A nanobody against a head decoration protein

The target is a head decoration protein from an Ignavibacteriota bacterium: MSVNPTYNPLNRRAIKFTEDVGRFKFVGYDGKKTGDGELAAGVTEHSFNNGDDGSVITAGTALMMIKAQLTAGTLLKSDLAGDAIAAVQTGDFVLAVLPQDVSANTLAEIELAKFKL

The starting nanobody, numbered sequentially along its chain, is: QVQLVESGGGLVQAGGSLRLSCAASGNIYSLNVVGWYRQTPGSQRELVATIVNFYKPGAGNTNYVDSVKGRFTISGDNAKNTVYLQMSSLKPEDTAVYYCNLLDIDLSYGRVDSYWGQGTQVTVSS

Predicted structure:
């Protein structure tokens, strides 16, 4: 029944990690998981430890764990843990758009964006 | 360049309805987000509702702040390049200047262009 997720990264950038960060997380320019509604540099494809020189996906699509059931077109921001949640408030940085409906607790392709509500 | 023209504001009694319109000039061929915002004196603009368009007719994703859920509906008419905010069960607290915002988004290059309308006054009397 499950469909293996696909994704298409179009650009990456180097980042110096300043804390341990798991895969599939929004990461800020400071090398930490992105805070609630904050701007991110990109999304991790791999886990990194504090002090690592690693990379994040900055353009195209990436994979992220979608914890709630969401519909196509949902604007996504970071929560406090660097995970994707719906962006619904003034001032939220939108970091991705969900291109298809997704059931709760699904690893899903998301389209990277950067704009503020 | 996109120009936005808002209309439909006015004075209405509590419990009444209004429909705001936001007409955009030109064609929008990219991902776009249209938002209605409102502002009272002494406050910053606050988001009310959004509609996200993926270039597919009838497929806009909508979202609302909690204070308006069930009372307001955002919708689009692609043939008229217009977004509407249908406001029902209006309360005095909904009194504000309502602004339309359009974000024209190019995900390939990360470009976002933001356009605002002039605002339209909505006044809800007791």
């Amino acid at each position: 029944m499950s469909v293996n997720p696909t994704y298409n990264p179009l650009n990456r950038r180097a980042i110096k990690f300043t804390e341990d960060v798991g895969r599939f997380k929004f990461v800020g320019y400071d090398g930490k998981k992105t805070g609630d509604g904050e701007l991110a540099a990109g999304v991790t494809e791999h886990s990194f430890n504090n002090g690592d020189d690693g990379s994040v996906i900055t353009a195209g699509t990436a994979l992220m764990m979608i914890k709630a059931q969401l519909t196509a077109g949902t604007l996504l921001k970071s929560d406090l843990a660097g995970d994707a949640i719906a962006a619904v408030q003034t001032g939220d940085f939108v970091l991705a758009v969900l291109p298809q409906d997704v059931s709760a607790n699904t690893l899903a392709e998301i389209e990277l964006a950067k704009f503020k509500l | 360049q996109v120009q936005l023209v808002e209309s439909g504001g006015g004075l209405v009694q509590a419990g009444g309805s209004l429909r705001l319109s936001c007409a955009a000039s030109g064609n929008i061929y990219s991902l776009n987000v249209v938002g209605w915002y409102r502002q009272t004196p002494g406050s910053q603009r606050e988001l009310v509702a959004t509609i996200v368009n993926f270039y597919k007719p009838g497929a806009g994703n909508t979202n609302y702040v909690d204070s308006v859920k069930g009372r307001f509906t955002i919708s689009g008419d692609n043939a008229k390049n217009t977004v509407y905010l249908q406001m029902s069960s209006l309360k005095p607290e909904d009194t504000a200047v309502y602004y339309c915002n359009l974000l024209d988004i190019d995900l390939s290059y990360g470009r976002v262009d933001s356009y605002w309308g002039q605002g339209t006054q909505v006044t809800v009397s007791s």

All structures and binding changes described here are computed predictions, not laboratory measurements.

The first design swaps binder Val52 to Leu, Phe54 to Tyr and Val112 to Thr. In the starting nanobody, the initial reference, Val52 rests on target Gly73 and Leu75, Phe54 on Gly73 and Val97, and Val112 on Phe115. Versus the reference, the design is predicted to bind far worse. No reliable pose emerges, so contacts cannot explain why.

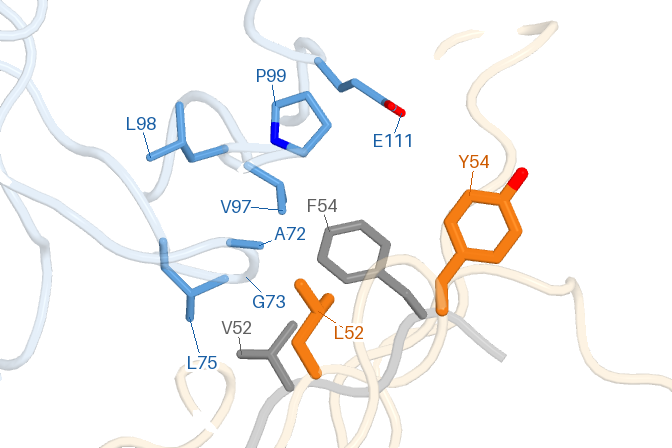
Val52 to Leu and Phe54 to Tyr, old side chains gray and new orange, with target residues including Gly73, Leu75 and Val97 in blue. Dashes in these pictures mark polar contacts in a single prediction; the text goes by what most predictions agree on, which may be fewer bonds.

The second design swaps Val52 to Ser, Phe54 to His, Ile105 to Trp and Leu107 to Glu. Ile105 lies against target Phe115, and Leu107 against Glu111 and Ala113. The predicted verdict is much weaker binding. The pose is unresolved, though a glutamate near target Glu111 might be repelled.

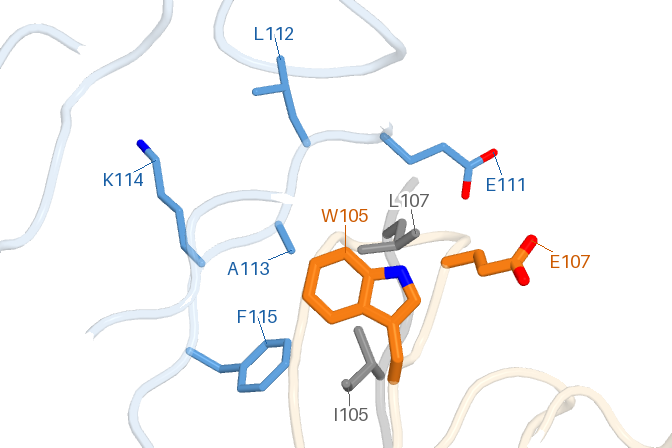
Ile105 to Trp and Leu107 to Glu, overlaid on the reference pose beside target Glu111, Ala113 and Phe115.

Next come Phe54 to Asp, Ile105 to Arg, Leu107 to Thr and Val112 to Ile, replacing side chains that cover target Gly73, Val97, Glu111, Ala113 and Phe115. With these swaps, the modelled association seems to deteriorate sharply. No dependable pose results; burying charges against largely nonpolar surface may be costly.

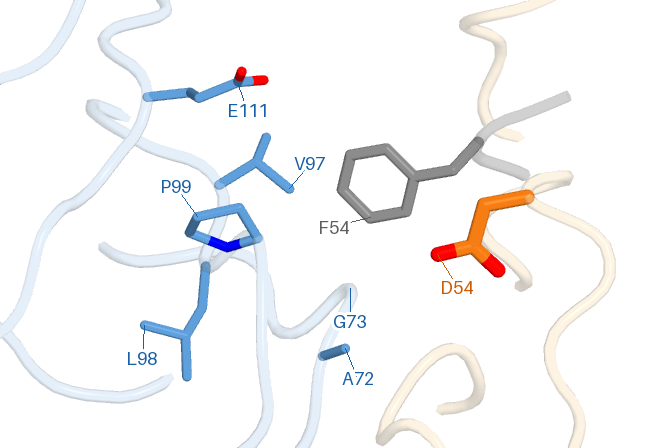
Phe54 to Asp, overlaid on the reference pose near target Gly73 and Val97.

The fourth design swaps Leu31 to Gln, Val52 to Ile, Leu103 to Met and Ile105 to Leu. Leu31 grazes target Val97, Val52 meets Gly73 and Leu75, and the other two share Phe115. Grafting these onto the reference loosens its predicted grip. Gln31 brushes target Glu111, the other three keep their partners, and binder Leu47 gains target Leu117, so the contacts leave the loss unexplained.

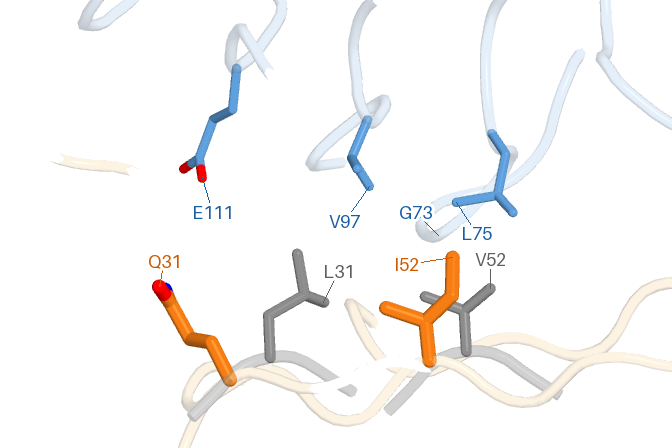
Val52 to Ile and Leu31 to Gln, with target Gly73, Leu75, Val97 and Glu111.

The fifth design pairs Leu103 to Glu with Leu107 to Val. The first leucine contacts target Phe115, the second Glu111 and Ala113. The pair is predicted to weaken binding greatly. The binder cannot be placed reliably, but a carboxylate beside the phenyl ring is a plausible cause.

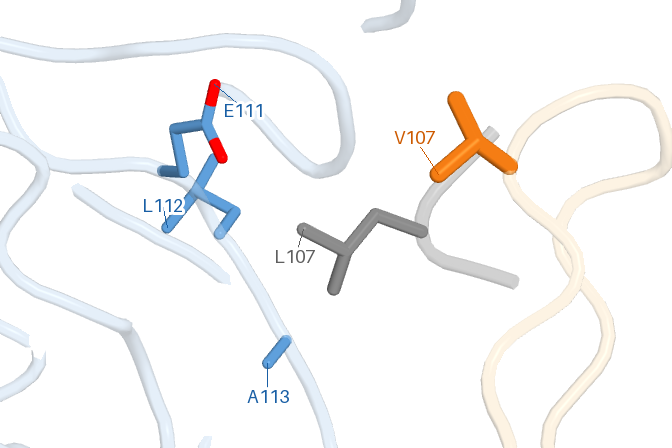
Leu107 to Val, overlaid on the reference pose beside target Glu111 and Ala113.

The sixth design swaps Val52 to Arg and Phe54 to Ile, both over target Gly73, plus Leu103 to Tyr and Val112 to Phe, both on target Phe115. It is expected to bind far worse than the reference. Without a trustworthy pose, crowding by the three enlarged side chains is only a conjecture.

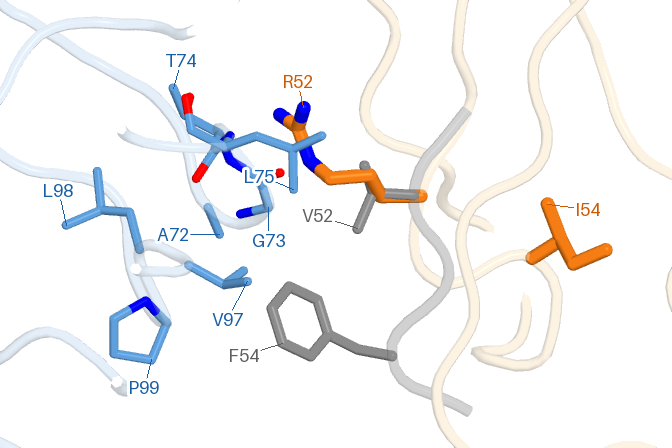
Val52 to Arg and Phe54 to Ile, overlaid on the reference pose near target Gly73, Leu75 and Val97.

The seventh design swaps Leu103 to Asp, Ile105 to Ser and Leu107 to Arg in CDR3, where the old residues cover target Phe115, Ala113 and Glu111. Computed binding is greatly worsened. No pose is well defined, perhaps because the loop has lost much of its hydrophobic face.

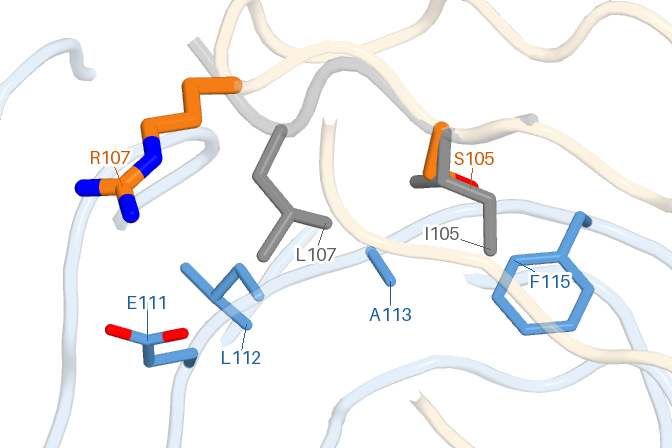
Leu107 to Arg and Ile105 to Ser, overlaid on the reference pose beside target Glu111, Ala113 and Phe115.

The eighth design swaps Leu31, which skims target Val97, to Asn, and Val52, which sits on target Gly73 and Leu75, to Phe. The modelled association seems to deteriorate. The pose is uncertain, but a phenyl ring may be too large so near the target backbone.

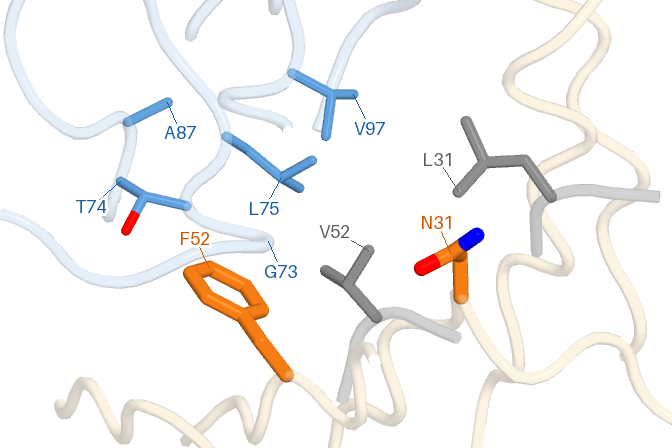
Val52 to Phe and Leu31 to Asn, with target Gly73, Leu75 and Val97.

The ninth design swaps Leu107 to Trp and Ser108 to Gly. The leucine touches target Glu111 and Ala113, while the serine has no lasting partner. Grafting both onto the reference improves its predicted grip. Trp107 spans target Leu75, Ala96, Val97, Glu111, Ala113 and Phe115, and Gly108 forms backbone-to-backbone hydrogen bonds with target Gly60 and Leu112. Binder Leu47, Tyr55 and Tyr109 gain packing against target Leu117, Glu111 and Leu10, respectively. The broad indole and flexible glycine probably seat the loop more closely, and this design becomes the reference.

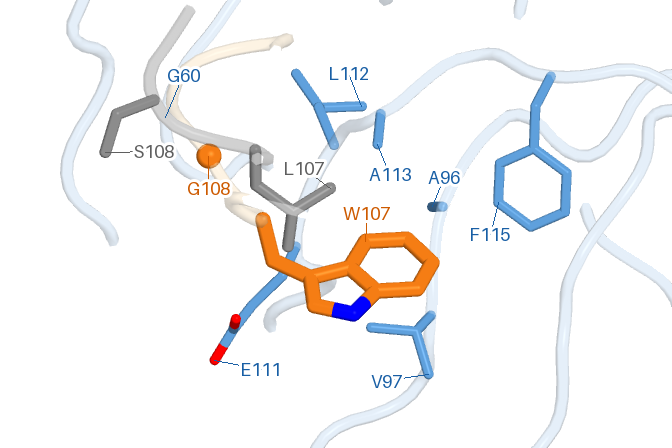
Leu107 to Trp and Ser108 to Gly, with target Gly60, Val97, Glu111, Leu112 and Phe115.

The tenth design swaps Val52 to Leu, Tyr55 to Glu, Leu103 to Arg and Tyr109 to Phe. Tyr55 touches target Ala72, Gly73, Val97 and Pro99 and hydrogen-bonds to Glu111. Val52 meets target Gly73 and Leu75, Leu103 meets Phe115, and Tyr109 meets Leu10. Binding is predicted to weaken greatly. No credible pose remains; trading a hydrogen-bonding ring for a like charge near target Glu111 may contribute.

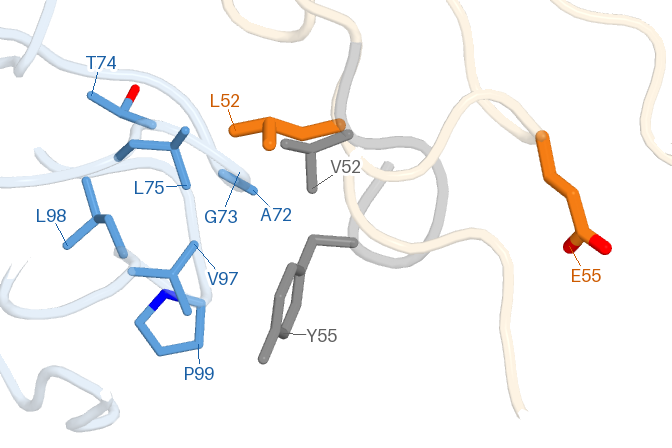
Tyr55 to Glu and Val52 to Leu, overlaid on the reference pose near target Gly73, Leu75 and Pro99.

The eleventh design swaps Leu31 to Met, Val52 to Thr and Pro57 to Tyr. Of these, only Val52 steadily touches the target, at Gly73 and Leu75. Versus the reference, it is predicted to bind better. Thr52 keeps valine's packing and adds a hydrogen bond to the target's Gly73 backbone, while Tyr57 reaches target Ala72 and Met31 stays free. These gains apparently outweigh binder Leu47 leaving target Leu117 and binder Tyr55 losing its Pro99 contact and Glu111 hydrogen bond. All three swaps enter the reference.

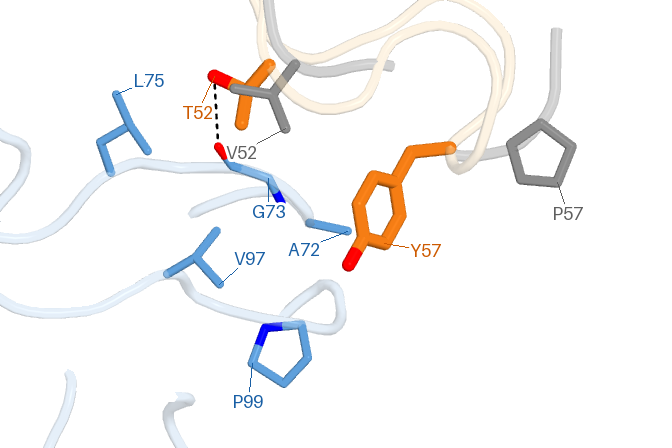
Val52 to Thr and Pro57 to Tyr, with target Ala72, Gly73 and Leu75.

The twelfth design swaps Asn53 to Val, Tyr57 to Trp, Trp107 to Tyr and Gly108 to Tyr. Asn53 has no regular partner, Tyr57 touches target Ala72, Trp107 covers the patch around target Val97 and Ala113, and Gly108 bonds to the target backbone. The predicted verdict is much weaker binding. Tyr107 retains only target Glu111, Tyr108 exchanges the backbone bonds for packing against target Leu10, and neither Val53 nor Trp57 engages. Binder Asn61 also loses its hydrogen bond to target Ala72, so the damage is probably distributed.

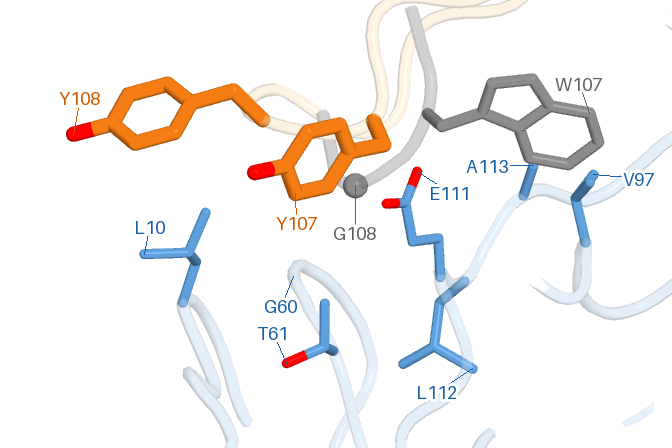
Trp107 to Tyr and Gly108 to Tyr, with target Leu10, Gly60, Glu111 and Leu112.

The thirteenth design swaps Tyr57, on target Ala72, to Ile, along with Leu103 to Trp and Val112 to Tyr, both on target Phe115. The modelled association seems to deteriorate severely. Both new rings touch Phe115, and Tyr112 adds target Ala113, but Ile57 disengages and Trp107 loses target Ala96. The extra bulk may disturb the loop's fit.

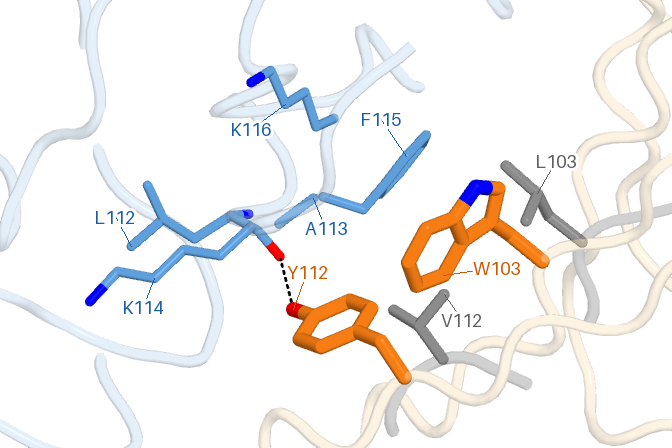
Val112 to Tyr and Leu103 to Trp, with target Ala113 and Phe115.

The fourteenth design swaps Tyr57 to Glu, Ile105 to Leu and Tyr109 to His, whose target partners are Ala72, Phe115 and Leu10, respectively. Grafting these onto the reference greatly loosens its predicted grip. Leu105 keeps its partner, but Glu57 loses contact and His109 only grazes target Leu10. The lost tyrosine packing is a likely reason.

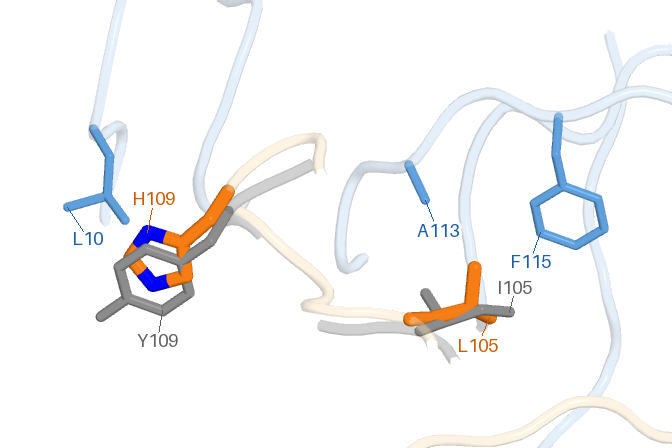
Ile105 to Leu and Tyr109 to His, with target Leu10, Ala113 and Phe115.

The fifteenth design swaps Phe54 to Ile, Leu103 to His, Trp107 to Val and Gly108 to Ser. In the reference, Phe54 has no stable contact, Leu103 meets target Phe115, Trp107 covers its broad patch, and Gly108 bonds to target Gly60 and Leu112. The swaps are predicted to strengthen binding, and all are kept. Ile54 fits against target Ala72, Gly73 and Pro99, and His103 stays on Phe115. Binder Met31 gains target Val97 and Glu111, and binder Val33 gains Phe115. Yet Val107 keeps only target Glu111, Ser108 lacks the backbone bonds, and binder Ile105 and Tyr109 leave Phe115 and Leu10. Closer packing by CDR1 and CDR2 may repay these CDR3 losses, though no single swap can be credited.

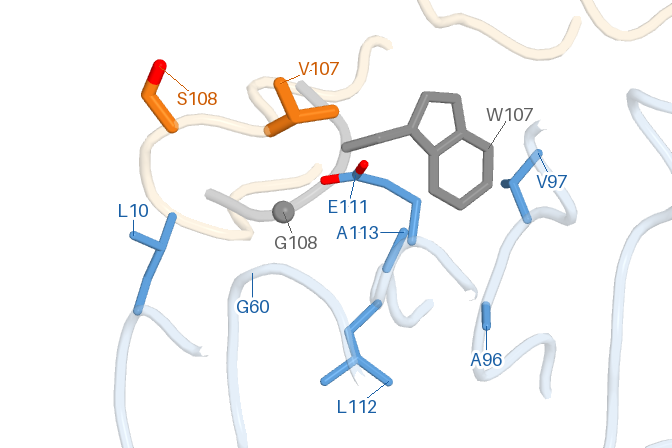
Trp107 to Val and Gly108 to Ser, with target Leu10, Gly60, Val97 and Glu111.

This last design is the best overall, with a confidently modelled interface and far better predicted binding than the start. It carries the new residues Met31, Thr52, Ile54, Tyr57, His103 and Val107: QVQLVESGGGLVQAGGSLRLSCAASGNIYSMNVVGWYRQTPGSQRELVATITNIYKYGAGNTNYVDSVKGRFTISGDNAKNTVYLQMSSLKPEDTAVYYCNLHDIDVSYGRVDSYWGQGTQVTVSS

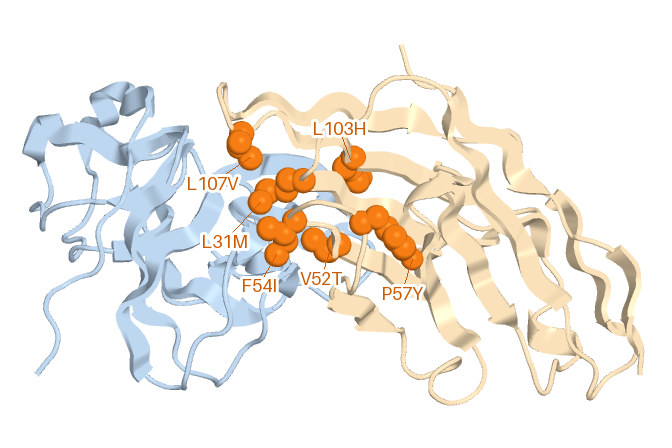
The final complex, target pale blue and binder pale orange, with side chains that differ from the start as orange spheres.

The predictions favor a binder that covers two largely nonpolar target regions. Around target Ala72, Gly73 and Leu75, they favor compact branched side chains: Thr52, which both packs and hydrogen-bonds, and Ile54. Along the target strand from Glu111 to Phe115, they favor moderately sized, mostly nonpolar residues: Met31, Val33, His103, Ile105, Val107 and Val112. Trp107 with Gly108 offers another way to cover that strand. The unchanged framework adds hydrogen bonds from Asn61 to target Thr71 and Ala72 and from Leu47 to target Thr90, with Tyr37 against target Leu117.

The predictions disfavor designs with new charges on these surfaces, anything larger than valine or threonine at binder position 52, large rings at both 103 and 112, or a replacement for Tyr57. Since the swaps always come in groups, these preferences depend on context: Ile54 and Val107 each appear in a design predicted to bind far worse as well as in the best one.